The starting design is an antibody Fv that sits against the strands and adjoining loops of a putative Se/S carrier protein-like domain-containing protein from Enterobacterales. All structures and shifts in binding described here come from computation, not experiment.

Target sequence: MNIRYLFLFHTPLGAVLLKKALAQRQIMFRVFDAPRQLTAECGVAVSFNLPHDDCFQPFLNQDVSAVYRLDNESFPVLMWRDEQ

Starting design: VH: QVQLVESGGGVVRPGRSLRLSCAASGFTFSSYEMNWVRQAPGKGLEWVAYIYPNGFLKYYRDSVKGRFTISRDDSKNTLYLQMNSLRTEDTAVYYCARVMQPEDPDDTNVYGMDVWGLGTTVTVSS VL: DIVMTQSPLSLSVTPGEPASISCRSSQSLLVTDDGNMLDWYLQKPGHSPQLLIYLASKRASGVPDRFSGSGSGTEYTLKISRVEAEDVGVYYCMQHLPMPDTFGQGTKLEIK

This is the structural model for those sequences.
Amino acid sequence: MNIRYLFLFHTPLGAVLLKKALAQRQIMFRVFDAPRQLTAECGVAVSFNLPHDDCFQPFLNQDVSAVYRLDNESFPVLMWRDEQ
Amino acid sequence: QVQLVESGGGVVRPGRSLRLSCAASGFTFSSYEMNWVRQAPGKGLEWVAYIYPNGFLKYYRDSVKGRFTISRDDSKNTLYLQMNSLRTEDTAVYYCARVMQPEDPDDTNVYGMDVWGLGTTVTVSS
Amino acid sequence: DIVMTQSPLSLSVTPGEPASISCRSSQSLLVTDDGNMLDWYLQKPGHSPQLLIYLASKRASGVPDRFSGSGSGTEYTLKISRVEAEDVGVYYCMQHLPMPDTFGQGTKLEIK
Repeated sequence: MNIRYLFLFHTPLGAVLLKKALAQRQIMFRVFDAPRQLTAECGVAVSFNLPHDDCFQPFLNQDVSAVYRLDNESFPVLMWRDEQ
Repeated sequence: QVQLVESGGGVVRPGRSLRLSCAASGFTFSSYEMNWVRQAPGKGLEWVAYIYPNGFLKYYRDSVKGRFTISRDDSKNTLYLQMNSLRTEDTAVYYCARVMQPEDPDDTNVYGMDVWGLGTTVTVSS
Repeated sequence: DIVMTQSPLSLSVTPGEPASISCRSSQSLLVTDDGNMLDWYLQKPGHSPQLLIYLASKRASGVPDRFSGSGSGTEYTLKISRVEAEDVGVYYCMQHLPMPDTFGQGTKLEIK
């Protein structure tokens, strides 16, 4: 079972770095406008799936502001937030 | 049987609004990502807008951003496209389309559109 | 935006003969976990589009085995081994690796 994550960023640099890291690992991703329902400083969000047993933490970088888990049936679940 | 049926098209003058509906049946609509795709007379296909299940994520082609709003009502199995400030360039047949889901739950691929509606015609003219 | 370029834009085929349509992307669409993010669609005259091929080479449900897709990276081909009258229409390739999703210009297939 895959888990879909949505990454939000402080600046566009965070999205650039994440897309590069995902491409290097050959992980499919999609780019969206950052949802207004979530706190987002950058207008760009990146979504990708990981296998159930894989962790999202290796994909964090200095400009990631928050990570949500997406679900078809409910509001996204906050998984991690940058304290700064 | 899996089916999508659009409605709400018509002939309007520039600057006016229309709301398109897409009625879904024969599948669990609430589980599917959906698109609107349009086709101007005598032209090719053009992607317009995308919506995630429960309506959380949306994305628009640049030429319609700020004017069009995609939405869904999962309790009614219906997808919508609100089109404001219509221009002659928006003249097209509008299709709703369902994004294919993977058979394997571990599959991480992004898929295209396996079910398309019948289309509804929007004509914007002076 | 990724530009998708199809060739030929039109072709006329005698029934029973093969046909080949190519599609080139301005950037690679390859992902090594079976992720060539390229679809082929057919729009028959007066009808809505229908999915033929996904992931560059996999046939959609109900599509006859005379249709096949191949290619990788920036170059993709749709082949029809024996063209039938029902195959008339416009064929589109589409990429969906980065948004926005983009289509080729279309290839109109006609019967001689």

Binder residues carry H: for the heavy chain or L: for the light chain, while target residues have no prefix. Numbering is sequential along each chain.

CDR-H2 supplies much of the contact. H:Y50, H:L57 and H:Y59 gather around F32, H:Y52 lies against R4 and L70, and H:N54 hydrogen-bonds to the backbone of D71, N72 and S74. CDR-H3 reaches the target's N-terminus and joins CDR-L1 around M28. Salt bridges link H:E33 to R4, H:K65 to D33 and L:D101 to R30.

## Trial 1: H:F56R and L:T32I

Combining H:F56R with L:T32I gives a predicted loss against the starting design. Originally, H:F56 in CDR-H2 rests on L70 and P76, and L:T32 in CDR-L1 meets Q26. The variant cannot be placed reliably, so its contacts are unknown. A charged arginine may suit that nonpolar patch poorly, but either change could be responsible.

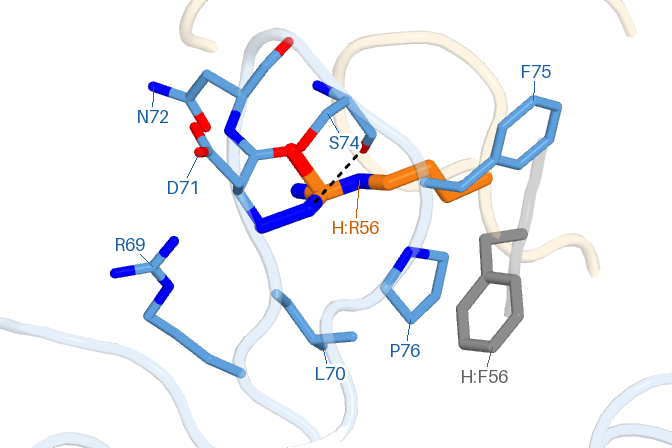
H:F56R is shown with target R69, L70, D71, N72, S74, F75 and P76, the old side chain in gray, the new in orange and the target's residues in blue. Only one of the repeated predictions is pictured each time, with dashes for its possible hydrogen bonds; the discussion ignores those that don't recur across predictions.

## Trial 2: H:F56M

With H:F56M alone, predicted affinity falls. No dependable pose emerges to show what replaces the L70 and P76 contacts. Methionine is nonpolar but flexible, which suggests that the ring's flat shape matters as well as its hydrophobicity.

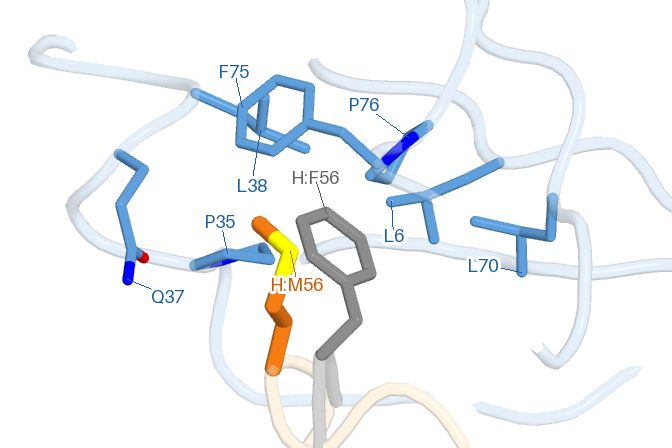
H:F56M appears with target residues including P35, L70, F75 and P76.

## Trial 3: H:F56E

H:F56E is computed to be unfavorable. The binding geometry is again uncertain, although a carboxylate beside L70 and P76 would probably shed water without finding a compensating partner.

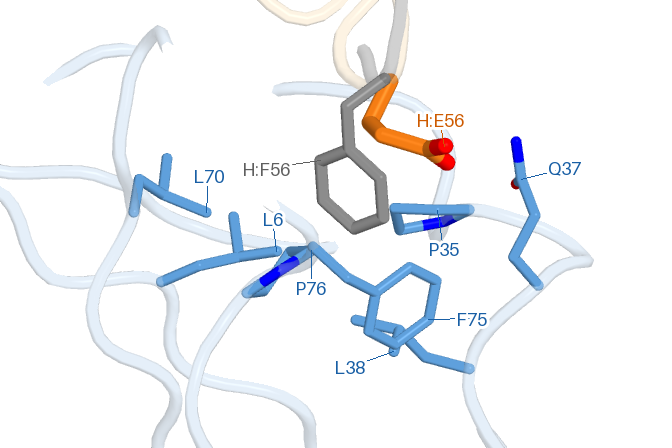
H:F56E is overlaid on the earlier design's pose, near target L70, F75 and P76.

## Trial 4: H:Y50W

The CDR-H2 change H:Y50W brings a predicted loss. The tyrosine lies against F32, whereas the tryptophan variant has no trustworthy placement. Both residues are aromatic, so the larger ring may fit poorly, or the hydroxyl may be missed.

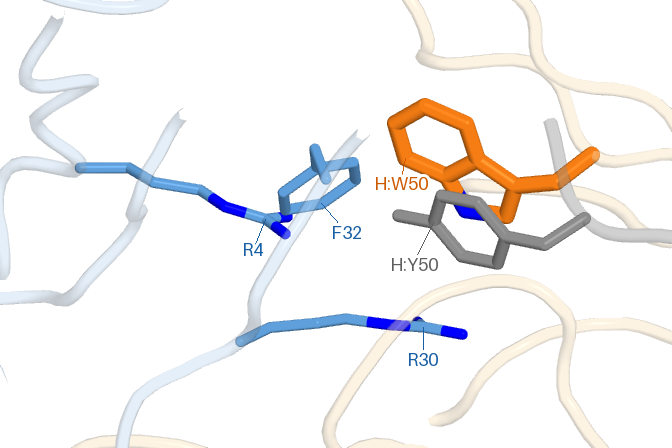
H:Y50W is drawn beside target R4, R30 and F32.

## Trial 5: H:Y59W and L:V31D

When H:Y59W accompanies L:V31D, predicted affinity falls. Beforehand, H:Y59 covers F32 and D33, and L:V31 in CDR-L1 touches M28; the new contacts cannot be assigned. Extra bulk at one site or charge beside methionine at the other could explain the result.

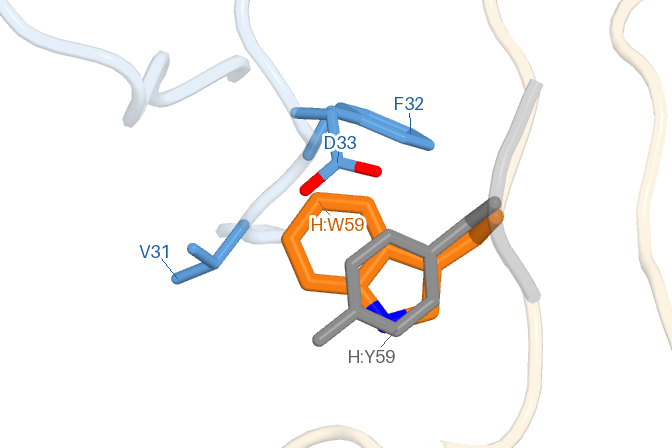
H:Y59W is superimposed on the earlier pose, with target V31, F32 and D33.

## Trial 6: H:Y52Q and H:T108N

The pair H:Y52Q and H:T108N is computed to be unfavorable. The first removes a CDR-H2 ring lying across R4 and L70, and the second replaces a CDR-H3 threonine against N49. Both give up nonpolar surface, a plausible cost, though no reliable pose confirms it.

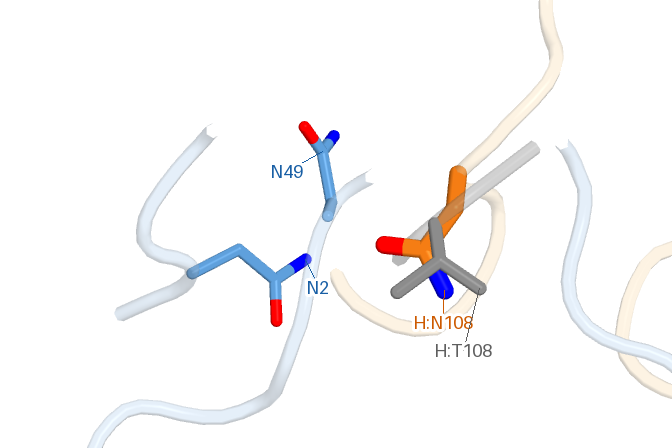
H:T108N is laid onto the earlier pose, beside target N2 and N49.

## Trial 7: L:V31T and L:M37I

Making L:V31T and L:M37I in CDR-L1 produces a predicted loss, and the starting design remains the running best. Both original residues touch M28, while the variant's placement is unresolved. Added polarity or a shorter, branched side chain may cover that methionine less well.

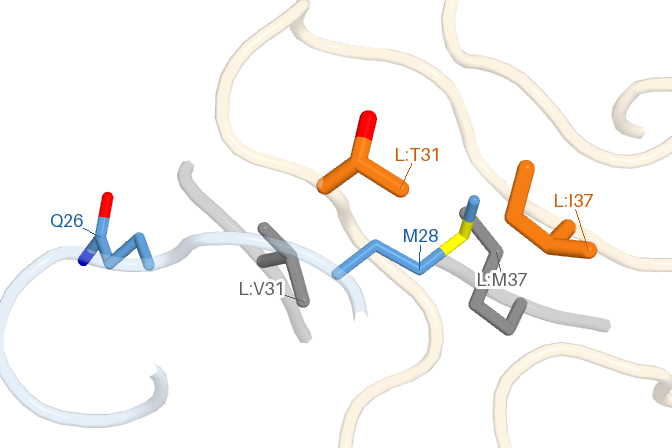
L:V31T and L:M37I are shown with target Q26 and M28.

## Trial 8: L:P98Q

L:P98Q in CDR-L3 yields a large predicted gain and becomes the running best. Proline has no persistent target contact, whereas glutamine settles against strand residue V31. Elsewhere, H:Y59 gains a hydrogen bond to the D33 backbone, L:M37 reaches F29, H:L57 trades F32 for L70, and H:P105 loses its backbone bond to N2. Such scattered adjustments suggest that releasing proline's backbone constraint helps the whole Fv seat better.

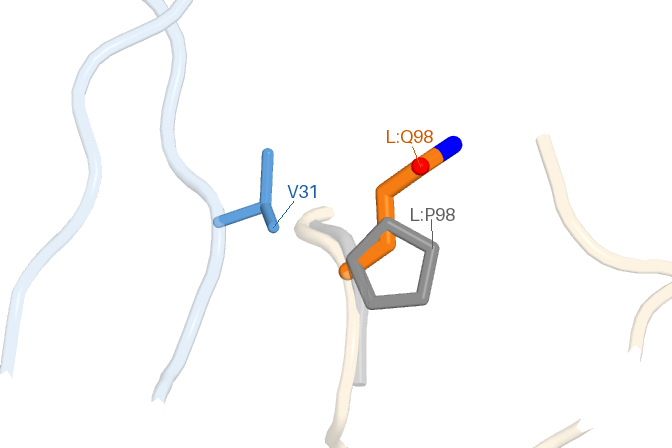
L:P98Q appears beside target V31, with the old binder laid onto the new pose.

## Trial 9: H:V110D and L:M37Q

Adding H:V110D and L:M37Q to this running best lowers predicted affinity. Valine in CDR-H3 presses against M28 and R30, but aspartate only grazes these and R4, forming no salt bridge. L:Q37 keeps M28 and exchanges packing against F29 for a hydrogen bond to its backbone, while L:D33 loses a bond to Q26. Reduced nonpolar contact is a likely cost, though the two changes cannot be separated.

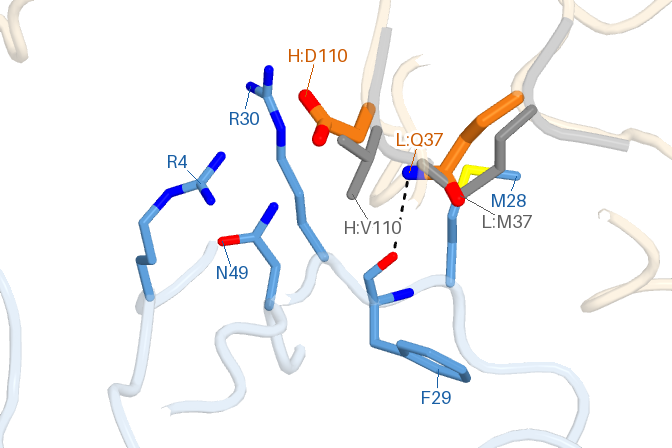
H:V110D and L:M37Q are drawn with target R4, M28, F29, R30 and N49.

## Trial 10: H:N109S

Predicted affinity rises with H:N109S, which is carried forward alongside L:P98Q. This CDR-H3 asparagine leans on M28, while the smaller serine only brushes M28 and N49. The contacts do not explain the improvement, although a compact residue might relieve crowding in the loop.

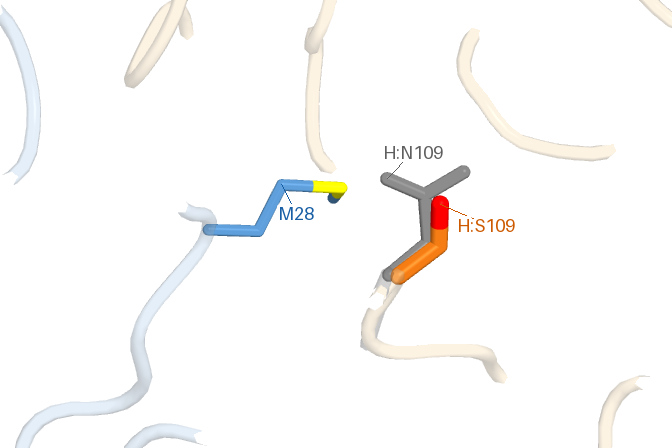
H:N109S is shown next to target M28.

## Trial 11: H:S31H and H:V110I

Together, H:S31H and H:V110I are computed to be favorable, and both join the running best. The CDR-H1 position scarcely reaches N72 as either serine or histidine. Isoleucine retains valine's contacts with M28 and R30 and adds F29. Its extra carbon may fill this site more completely, but neither change is tested alone.

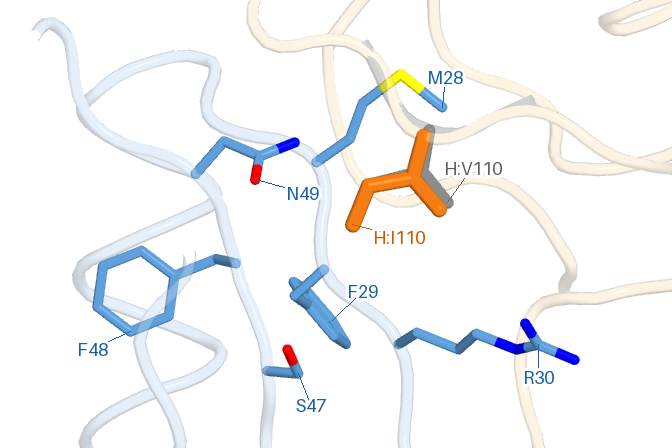
H:V110I appears with target M28, F29, R30, S47, F48 and N49.

## Trial 12: L:L55F

L:L55F in CDR-L2 leaves predicted affinity essentially unchanged and is not retained. Phenylalanine makes fuller contact with M28 than leucine does, but L:M37 loses F29. The two effects may cancel.

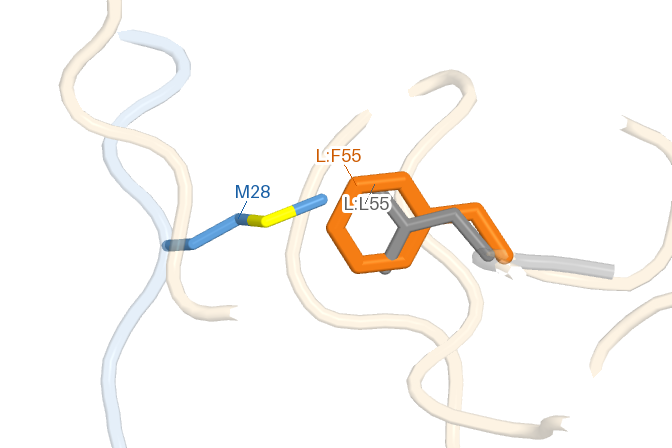
L:L55F is drawn beside target M28.

## Trial 13: H:E33Y and H:N54T

H:E33Y with H:N54T causes a large predicted loss. In CDR-H1, tyrosine still touches and hydrogen-bonds to R4 but cannot reproduce glutamate's salt bridge. In CDR-H2, threonine lies against N72 and E73 and bonds to the E73 backbone, replacing the bonds to D71, N72 and S74. H:Y52 also loses R4, H:P53 loses N72, and H:F56 shifts from S74 to Q37, L38 and P76. The missing charge pair, the rearranged loop contacts or both may be responsible.

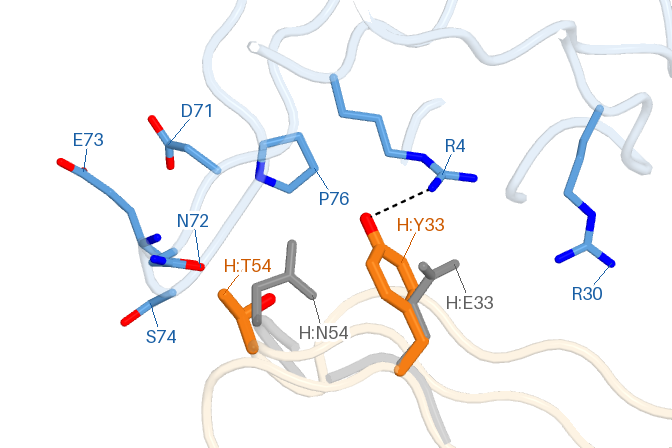
H:N54T and H:E33Y are shown with target residues including R4, D71, N72, E73 and S74.

## Trial 14: H:F56V and L:H96Q

Predicted affinity falls with H:F56V and L:H96Q. In the running best, H:F56 lies against S74 and F75; valine instead touches P76 and bonds through its backbone to Q37. L:Q96 in CDR-L3 preserves histidine's backbone hydrogen bond to R30. H:S109 gains M28, but H:N54 loses its backbone bond with N72 and L:M37 loses F29. Removal of the ring is the likelier cause given trials 2 and 3, although this pair does not isolate it.

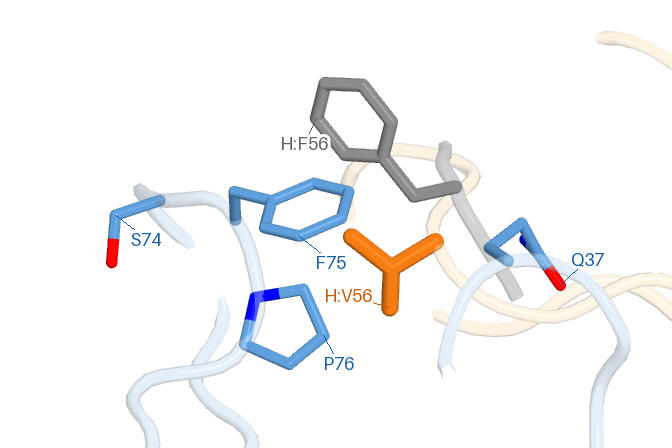
H:F56V appears with target Q37, S74, F75 and P76.

## Trial 15: H:I110H

H:I110H is computed to be strongly unfavorable. Isoleucine spans M28, F29 and R30, whereas histidine holds no lasting target contact. The backbone bonds from H:D107 to N2 and from H:N54 to N72 disappear, and H:F56 moves from S74 toward Q37 and L38. A flat, polar ring apparently cannot stand in for a branched aliphatic group here.

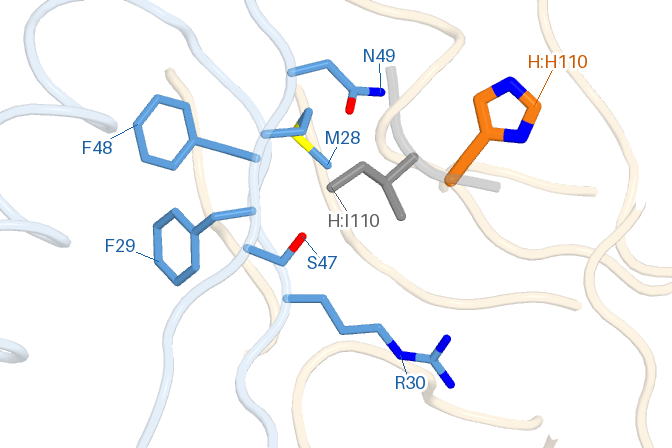
H:I110H is drawn with target M28, F29, R30, S47, F48 and N49.

## Trial 16: H:Y50I

H:Y50I results in a predicted loss. Isoleucine gives up tyrosine's contact with F32 and only skims R30. H:Y52 also loses L70, and the backbone bonds from H:N54 to N72 and from H:T108 to N49 are absent. Since tryptophan is also disfavored, the site seems to prefer a ring of tyrosine's size.

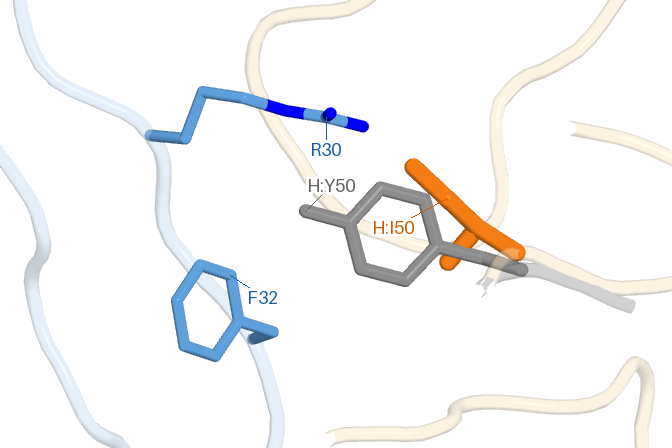
H:Y50I is shown beside target R30 and F32.

## The final design and the target's preferences

The best design overall is that of trial 11. It carries L:P98Q, H:N109S, H:S31H and H:V110I, with a large predicted gain over the start and a confidently modelled interface.

Final design: VH: QVQLVESGGGVVRPGRSLRLSCAASGFTFSHYEMNWVRQAPGKGLEWVAYIYPNGFLKYYRDSVKGRFTISRDDSKNTLYLQMNSLRTEDTAVYYCARVMQPEDPDDTSIYGMDVWGLGTTVTVSS VL: DIVMTQSPLSLSVTPGEPASISCRSSQSLLVTDDGNMLDWYLQKPGHSPQLLIYLASKRASGVPDRFSGSGSGTEYTLKISRVEAEDVGVYYCMQHLQMPDTFGQGTKLEIK

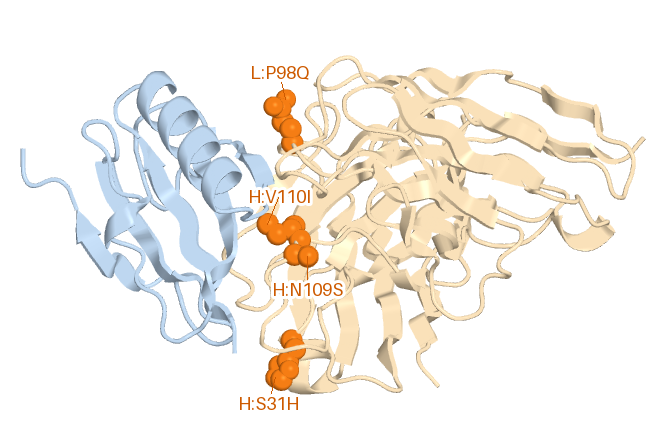
The whole final complex shows the target in pale blue and the binder in pale orange, with side chains that differ from the start as orange spheres.

The predictions favor close coverage of the target from M28 to D33. In CDR-L3, they prefer L:Q98 to proline, with neighboring L:L97 and L:M99 pairing backbone to backbone with V31. Around M28 and F29, they favor nonpolar side chains at H:I110 and probably at L:V31 and L:M37, with the small H:S109 nearby. Aromatic residues suit CDR-H2, most clearly H:Y50 against F32 and H:F56 against the loop containing F75.

Paired changes more tentatively support keeping H:Y52 and H:Y59, the acidic H:E33 opposite R4, and the hydrogen-bonding amide of H:N54. The predictions argue against replacing the ring of H:F56 with charged or aliphatic groups, exchanging H:Y50 for a bulkier or nonaromatic residue, and putting polar side chains in place of H:I110.